Mutating a minibinder against the metallothiol transferase FosB

The surface this binder covers is mostly one helix of FosB from Alkalicoccobacillus, together with the loops at either end and an edge of a second helix. The binder has 78 residues and meets this surface mainly with its first two helices. All structures and binding outcomes here come from computation, not measurement.

Target sequence: MIQGLGHITFSVTNMARSVRFYQAILGASPTVHGEKTAYFEVAGLWIALNLEDGIPRKDIYDSYTHVAFSVRSQDLTRLRLLLESIDADILPGRNRSVEGEGDSIYFRDPDGHLLEFHTGNITQRKEHYKKTNPSLLTNFND

Starting binder: DDEEEEELRIIRRAIKYAKRRGNPELARYFAYLALLMADDDEDAVVSYLDMIADKFPDASPFVDELRKAYFKRLRRRR

The two are predicted to dock like this:
Amino acid sequence: MIQGLGHITFSVTNMARSVRFYQAILGASPTVHGEKTAYFEVAGLWIALNLEDGIPRKDIYDSYTHVAFSVRSQDLTRLRLLLESIDADILPGRNRSVEGEGDSIYFRDPDGHLLEFHTGNITQRKEHYKKTNPSLLTNFND
Amino acid sequence: DDEEEEELRIIRRAIKYAKRRGNPELARYFAYLALLMADDDEDAVVSYLDMIADKFPDASPFVDELRKAYFKRLRRRR
Repeated sequence: MIQGLGHITFSVTNMARSVRFYQAILGASPTVHGEKTAYFEVAGLWIALNLEDGIPRKDIYDSYTHVAFSVRSQDLTRLRLLLESIDADILPGRNRSVEGEGDSIYFRDPDGHLLEFHTGNITQRKEHYKKTNPSLLTNFND
Repeated sequence: DDEEEEELRIIRRAIKYAKRRGNPELARYFAYLALLMADDDEDAVVSYLDMIADKFPDASPFVDELRKAYFKRLRRRR
């Protein structure tokens, strides 16, 4: 039986650059750090970086596949300042939700991996859909 | 409130200063300090302010401004 999310691995082309980036956005130093591997442990997450030199990155930049980190609403302005301080690639605000969906900041890591700071949760999202598009919800009798 | 807005204003200036000096580490420290100041842990904020002033003496004016603004907000919180 699946016990939970074990880890997420990001493929990186420059270990030192990516360690600096993830150390900044996670607020933690790596707990394992070598030439080709770095691990971060924060908020019950295991985030892994693997060095992969010379692979194409275009499909990463074109993909909506992403990881969302849960953050407090009161921290979003300060998290934007953090991303700006490290010259992160912050995406335009069209992905900001307003009512009932929480707020988001979308940005890319140095290798194009799409990341998100998100204040909403699945319970809040389902309550929102009850009001706006209930056909998306599944009902389980019994 | 006015005090939190003042803190963020000082932080923005401090980050701009760090970037103009070519010091991305200092910019990141001030950005993280802003997150820490939003928490209710005075000892952590004071320790981090002291660390910035020790590691980056040229940034001490910003540290002093932030310390004044932060403790003004804490006193008013009563």

Every mutation is in the binder. Each design is made from, and compared with, the best design so far, which at first is the starting binder.

Design 1. What do L35->Q in the second helix and D39->G in the following loop do?

Result: Predicted binding is weaker. L35 lay against target D75, R78 and L79, whereas glutamine only grazes R78 and L82. Glycine gives up the salt bridge from D39 to target R72. Either loss could be responsible, and neither mutation is kept.

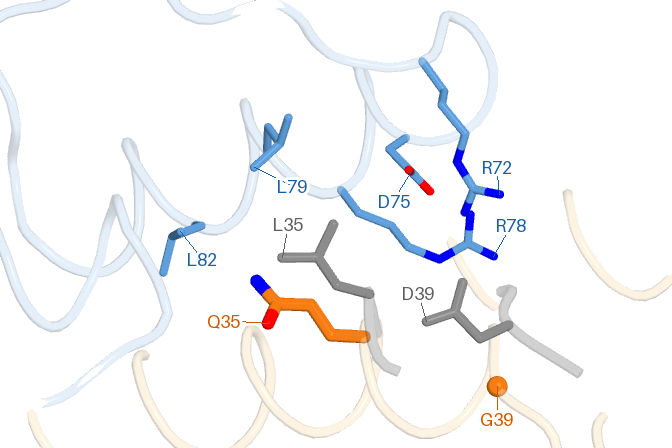
L35->Q and D39->G near target R72, D75, R78, L79 and L82, with old side chains gray, new ones orange and target residues blue. Dashes in these pictures mark polar contacts in a single prediction; only those that persist from model to model count as bonds in the text.

Design 2. How does R28->M, in the second helix, fare?

Result: It is computed to be favorable and is carried forward. Arginine touched target A24 and I86, while methionine touches only A24. The contacts alone do not explain the gain, but an uncharged side chain plausibly suits this nonpolar patch better.

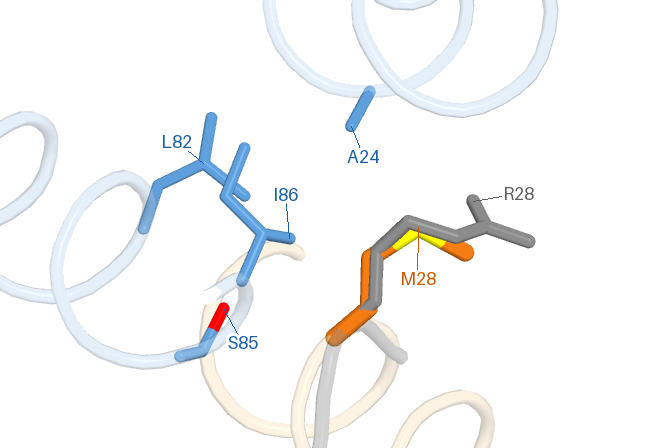
R28->M beside target A24, L82, S85 and I86.

Design 3. What follows from A38->R at the end of the second helix?

Result: The predicted effect is negative, so alanine stays. Alanine rested against target R78, and arginine reaches Q74 as well. The extra contact may be outweighed by placing a positive charge near the target's arginines.

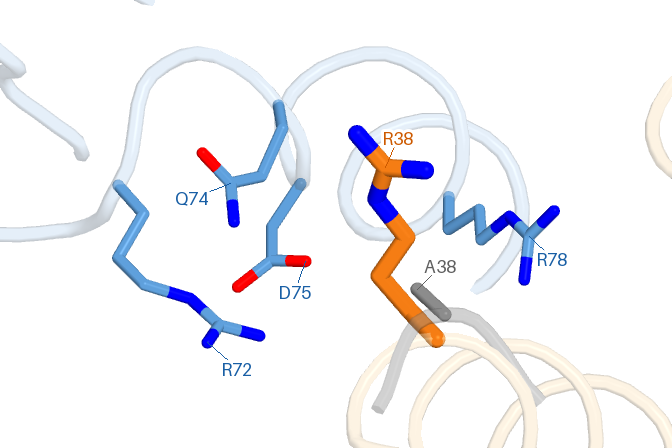
A38->R with target R72, Q74, D75 and R78.

Design 4. What happens with A34->N in the second helix?

Result: This is expected to hurt greatly and is dropped. A34 touched target R78 and hydrogen-bonded to it through the backbone. With asparagine, no reliable placement of the binder emerges, so there are no new contacts to explain the loss.

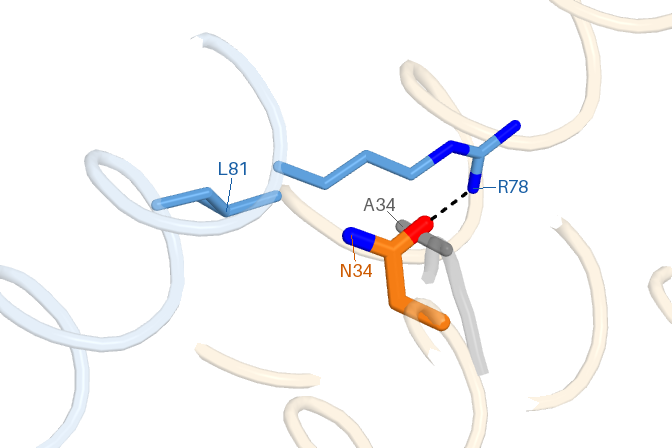
A34->N near target R78 and L81.

Design 5. How do A31->G, Y32->K and A38->G, all in the second helix, act together?

Result: Predicted binding is much stronger, and all three are kept. The old residues touched target L82, G27 and R78, respectively, and their replacements only brush the target. Meanwhile, in the first helix, binder L8 gains target T77 and L81, and binder I15 gains L81, although binder M28 loses target A24 and binder L35 loses D75. Trimming the second helix may let the first settle closer, but no single mutation can be credited.

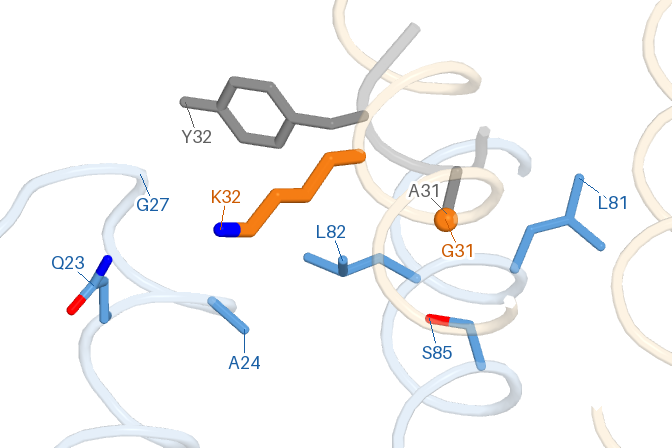
A31->G and Y32->K with target Q23, A24, G27, L81, L82 and S85.

Design 6. What about I15->Q in the first helix with R73->E in the fourth?

Result: The pair is computed to be strongly unfavorable and is discarded. I15 fitted against target L81 and S85. Glutamine keeps S85 but trades the nonpolar L81 contact for a hydrogen bond to its backbone, and binder K19 slips off S85. R73->E removes a positive charge near target R78, which should be harmless, so the isoleucine is the likelier loss.

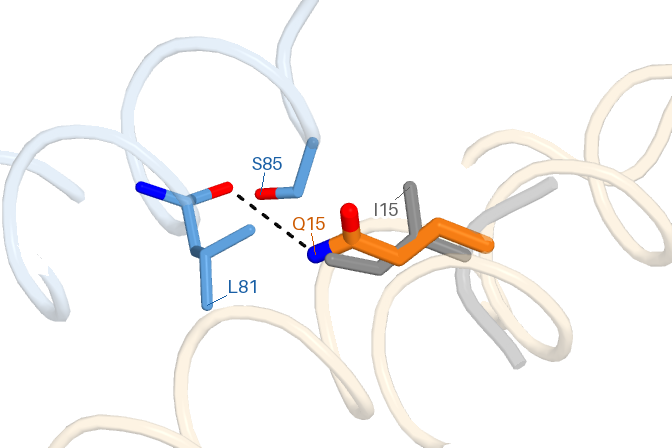
I15->Q beside target L81 and S85.

Design 7. What is the effect of K19->E in the first helix with G38->R?

Result: Predicted binding is far weaker, and both are left behind. K19 made a salt bridge with target D87, hydrogen-bonded to the backbone of E84 and touched S85. Glutamate, probably repelled by this acidic spot, merely skims E84. Unlike the glycine, binder R38 bridges to target D75 and leans on R78, but it also approaches the positive R72. Both mutations may contribute.

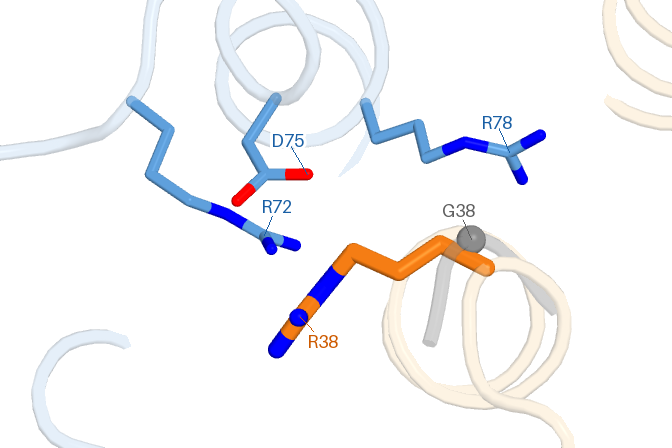
G38->R among target R72, D75 and R78.

Design 8. How do E4->D and L8->Y in the first helix combine with R73->L?

Result: They are expected to hurt and are not kept. The shorter aspartate loses the salt bridge from E4 to target R78. Tyrosine retains leucine's contacts with target T77, R78 and L81 and adds a hydrogen bond to R78, while R73->L removes a like charge. These apparent gains may not repay the lost bridge, especially as binder I15 loses target L81 and binder A34 loses its hydrogen bond.

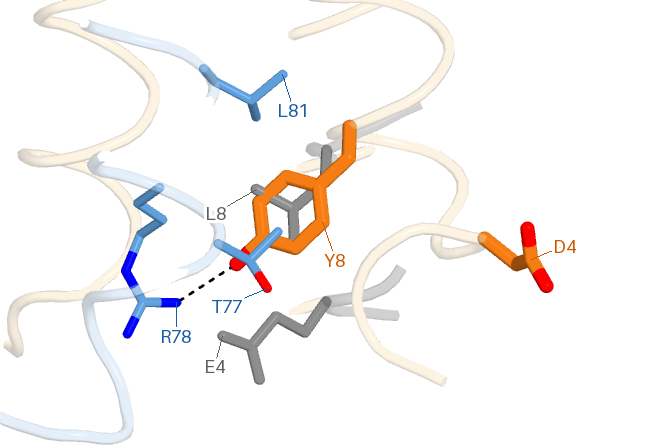
L8->Y and E4->D with target T77, R78 and L81.

Design 9. What comes of A27->S and M28->Y, neighbors in the second helix?

Result: The predicted effect is positive, making this the best design so far. Alanine scarcely reached target S85, but serine hydrogen-bonds to its backbone. Methionine by this stage touched only target I86, whereas the tyrosine ring spans A24, L82 and I86. Either the new bond or the broader nonpolar coverage could supply the gain.

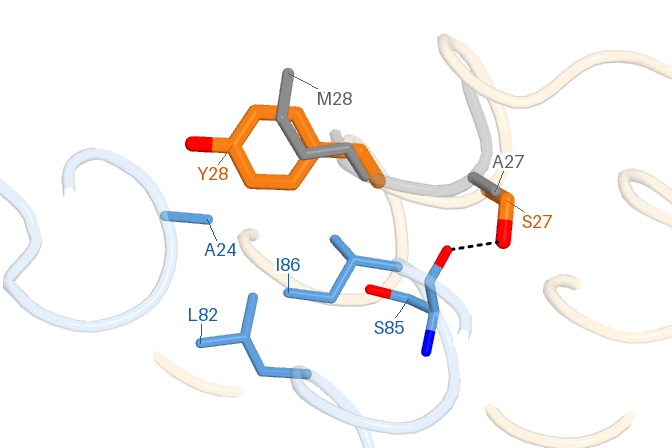
M28->Y and A27->S against target A24, L82, S85 and I86.

Design 10. How does the binder respond to S27->V, Y28->W and A34->W?

Result: The set is computed to be highly unfavorable and is dropped. No dependable complex is modelled. Valine lacks the hydroxyl that serine offers target S85, and tryptophan may fit tyrosine's patch poorly. A34, which lay against target L81, also grows much larger, so this design cannot single out a cause.

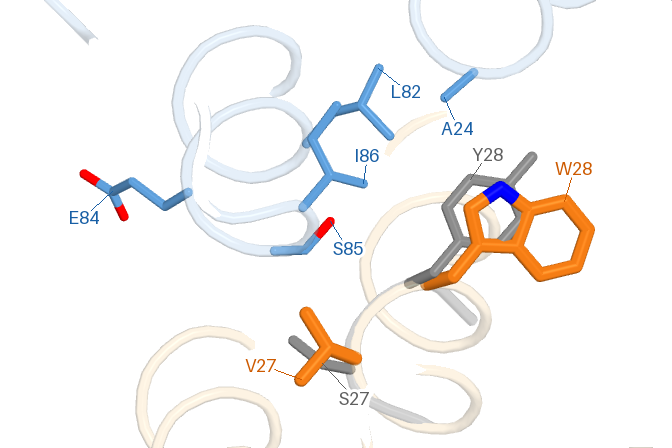
Y28->W and S27->V laid onto the earlier design's pose, with target A24, L82, E84, S85 and I86.

Design 11. What do I11->W, I15->F and K19->R do along the first helix?

Result: Predicted binding falls to a much weaker level, and none is kept. Both isoleucines touched target L81, and K19 paired with D87. The new binder cannot be placed with confidence. Three larger side chains on one face may crowd the target helix, even though each keeps its nonpolar or positive character.

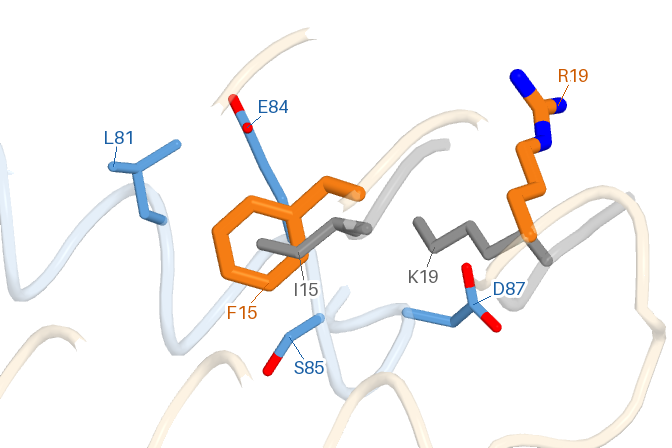
I15->F and K19->R laid onto the earlier design's pose, with target L81, E84, S85 and D87.

Design 12. How do Y28->N and M37->Y in the second helix fare?

Result: A large negative effect is predicted, so both are discarded. Small, polar asparagine gives up the ring's coverage of target A24, L82 and I86, only grazing S85 and I86. Binder I11 also loses target L81. Position 37 hardly meets target R78 before or after, which suggests the missing ring is the main cost.

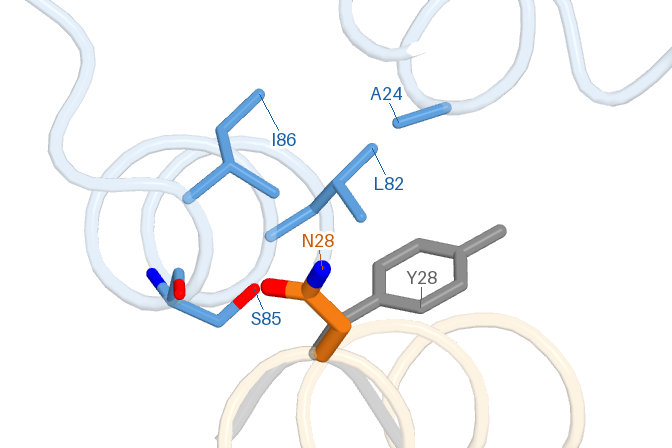
Y28->N near target A24, L82, S85 and I86.

Design 13. What happens when I11->L accompanies A34->N?

Result: Predicted binding is about unchanged, and the best design so far stands. Leucine touches target L81 as isoleucine did. Asparagine adds hydrogen bonds to target R78, perhaps offset by binder L8 losing T77 and L81 and binder Y28 losing L82. Given design 4, the effect of A34->N seems to depend on the surrounding sequence.

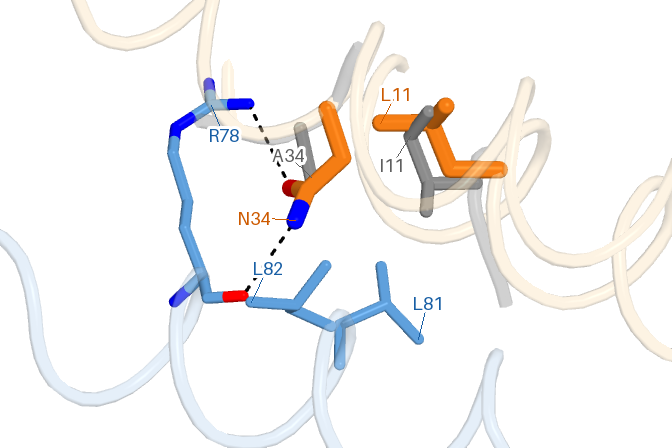
A34->N and I11->L with target R78, L81 and L82.

Design 14. What does K19->Y do alone?

Result: It is expected to hurt badly, and lysine stays. The links from position 19 to target E84, S85 and D87 vanish, and the binder shifts, with tyrosine lying against target R20, F21, A24 and I86. Binder R12 and R20 form new salt bridges to target E84 and D87, but binder E4, L8 and I15 each lose a contact. The lysine appears to hold the first helix in register.

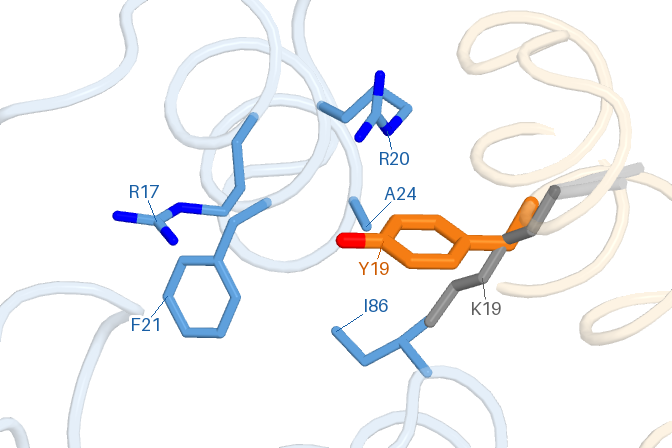
K19->Y with the old binder laid onto the new pose, near target R17, R20, F21, A24 and I86.

Design 15. What follows from E4->D with L35->D?

Result: Together they are computed to be very unfavorable and are not adopted. Binder D4 keeps a salt bridge to target R78 this time, though with less contact. L35 nestled among target R78, L79 and L82, and aspartate only brushes the first two. As in design 1, a polar residue probably serves this leucine-lined patch poorly.

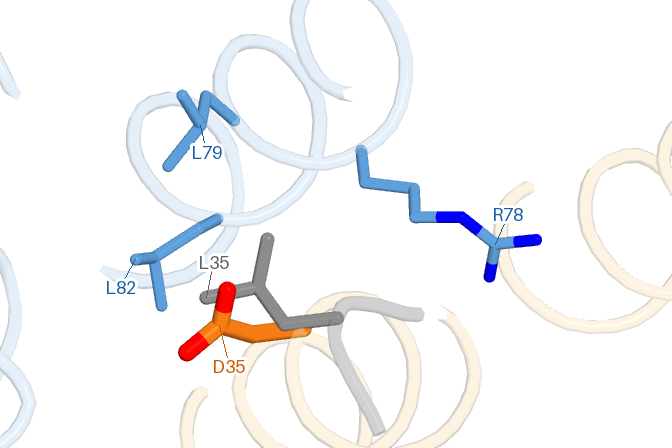
L35->D beside target R78, L79 and L82.

Design 16. How does A34->W fare by itself?

Result: The predicted effect is roughly neutral, so alanine remains. Tryptophan keeps the backbone hydrogen bond and the target L81 contact and adds contact with R78, while binder E4 and L8 lose some of theirs. Since bulk is tolerated here, the loss in design 10 more likely involves position 27 or 28.

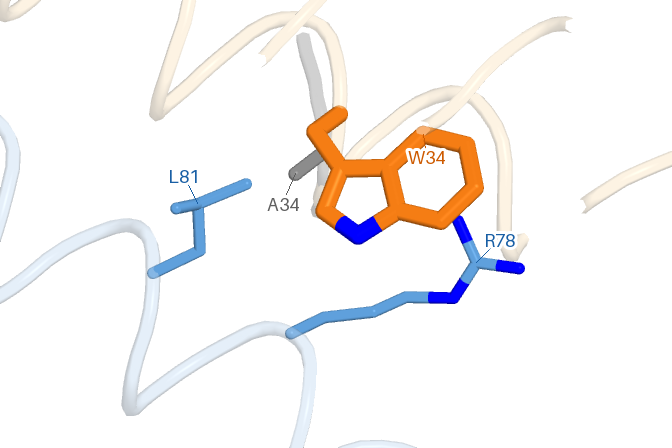
A34->W against target R78 and L81.

The best overall is design 9, with far stronger predicted binding than the start and a confidently modelled interface. It carries A27->S, R28->Y, A31->G, Y32->K and A38->G.

Final binder: DDEEEEELRIIRRAIKYAKRRGNPELSYYFGKLALLMGDDDEDAVVSYLDMIADKFPDASPFVDELRKAYFKRLRRRR

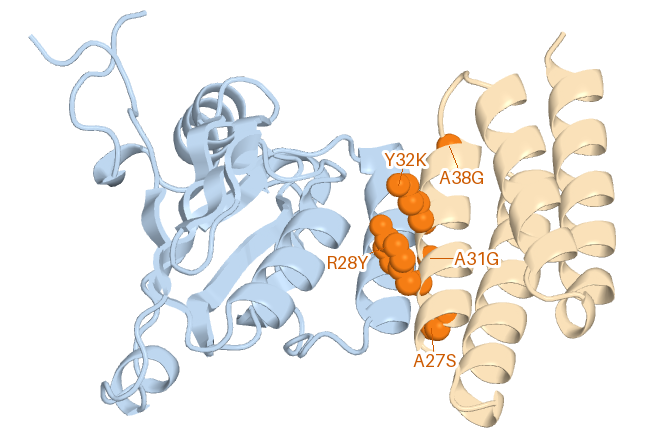
The whole final complex, with the target pale blue, the binder pale orange and side chains that differ from the start as orange spheres.

For this target, the predictions favor a nonpolar core with charged partners at its edges. Binder L8, I11 and I15 cover target L81, and binder L35 covers L79 and L82. Position 28 suits methionine or tyrosine over the A24 and I86 patch, with tyrosine favored alongside a serine at 27 that bonds to target S85. At the edges, binder K19 pairs with target D87, binder E4 and E7 with R78, and binder D39 with R72. Glycines at 31 and 38 are favored as a set with K32, while position 34 can take larger residues without predicted gain.

The predictions argue against replacing K19, putting arginine at 38 or enlarging several first-helix residues at once. They also disfavor polar residues at 15, 28 and 35, although that evidence comes mostly from combined mutations.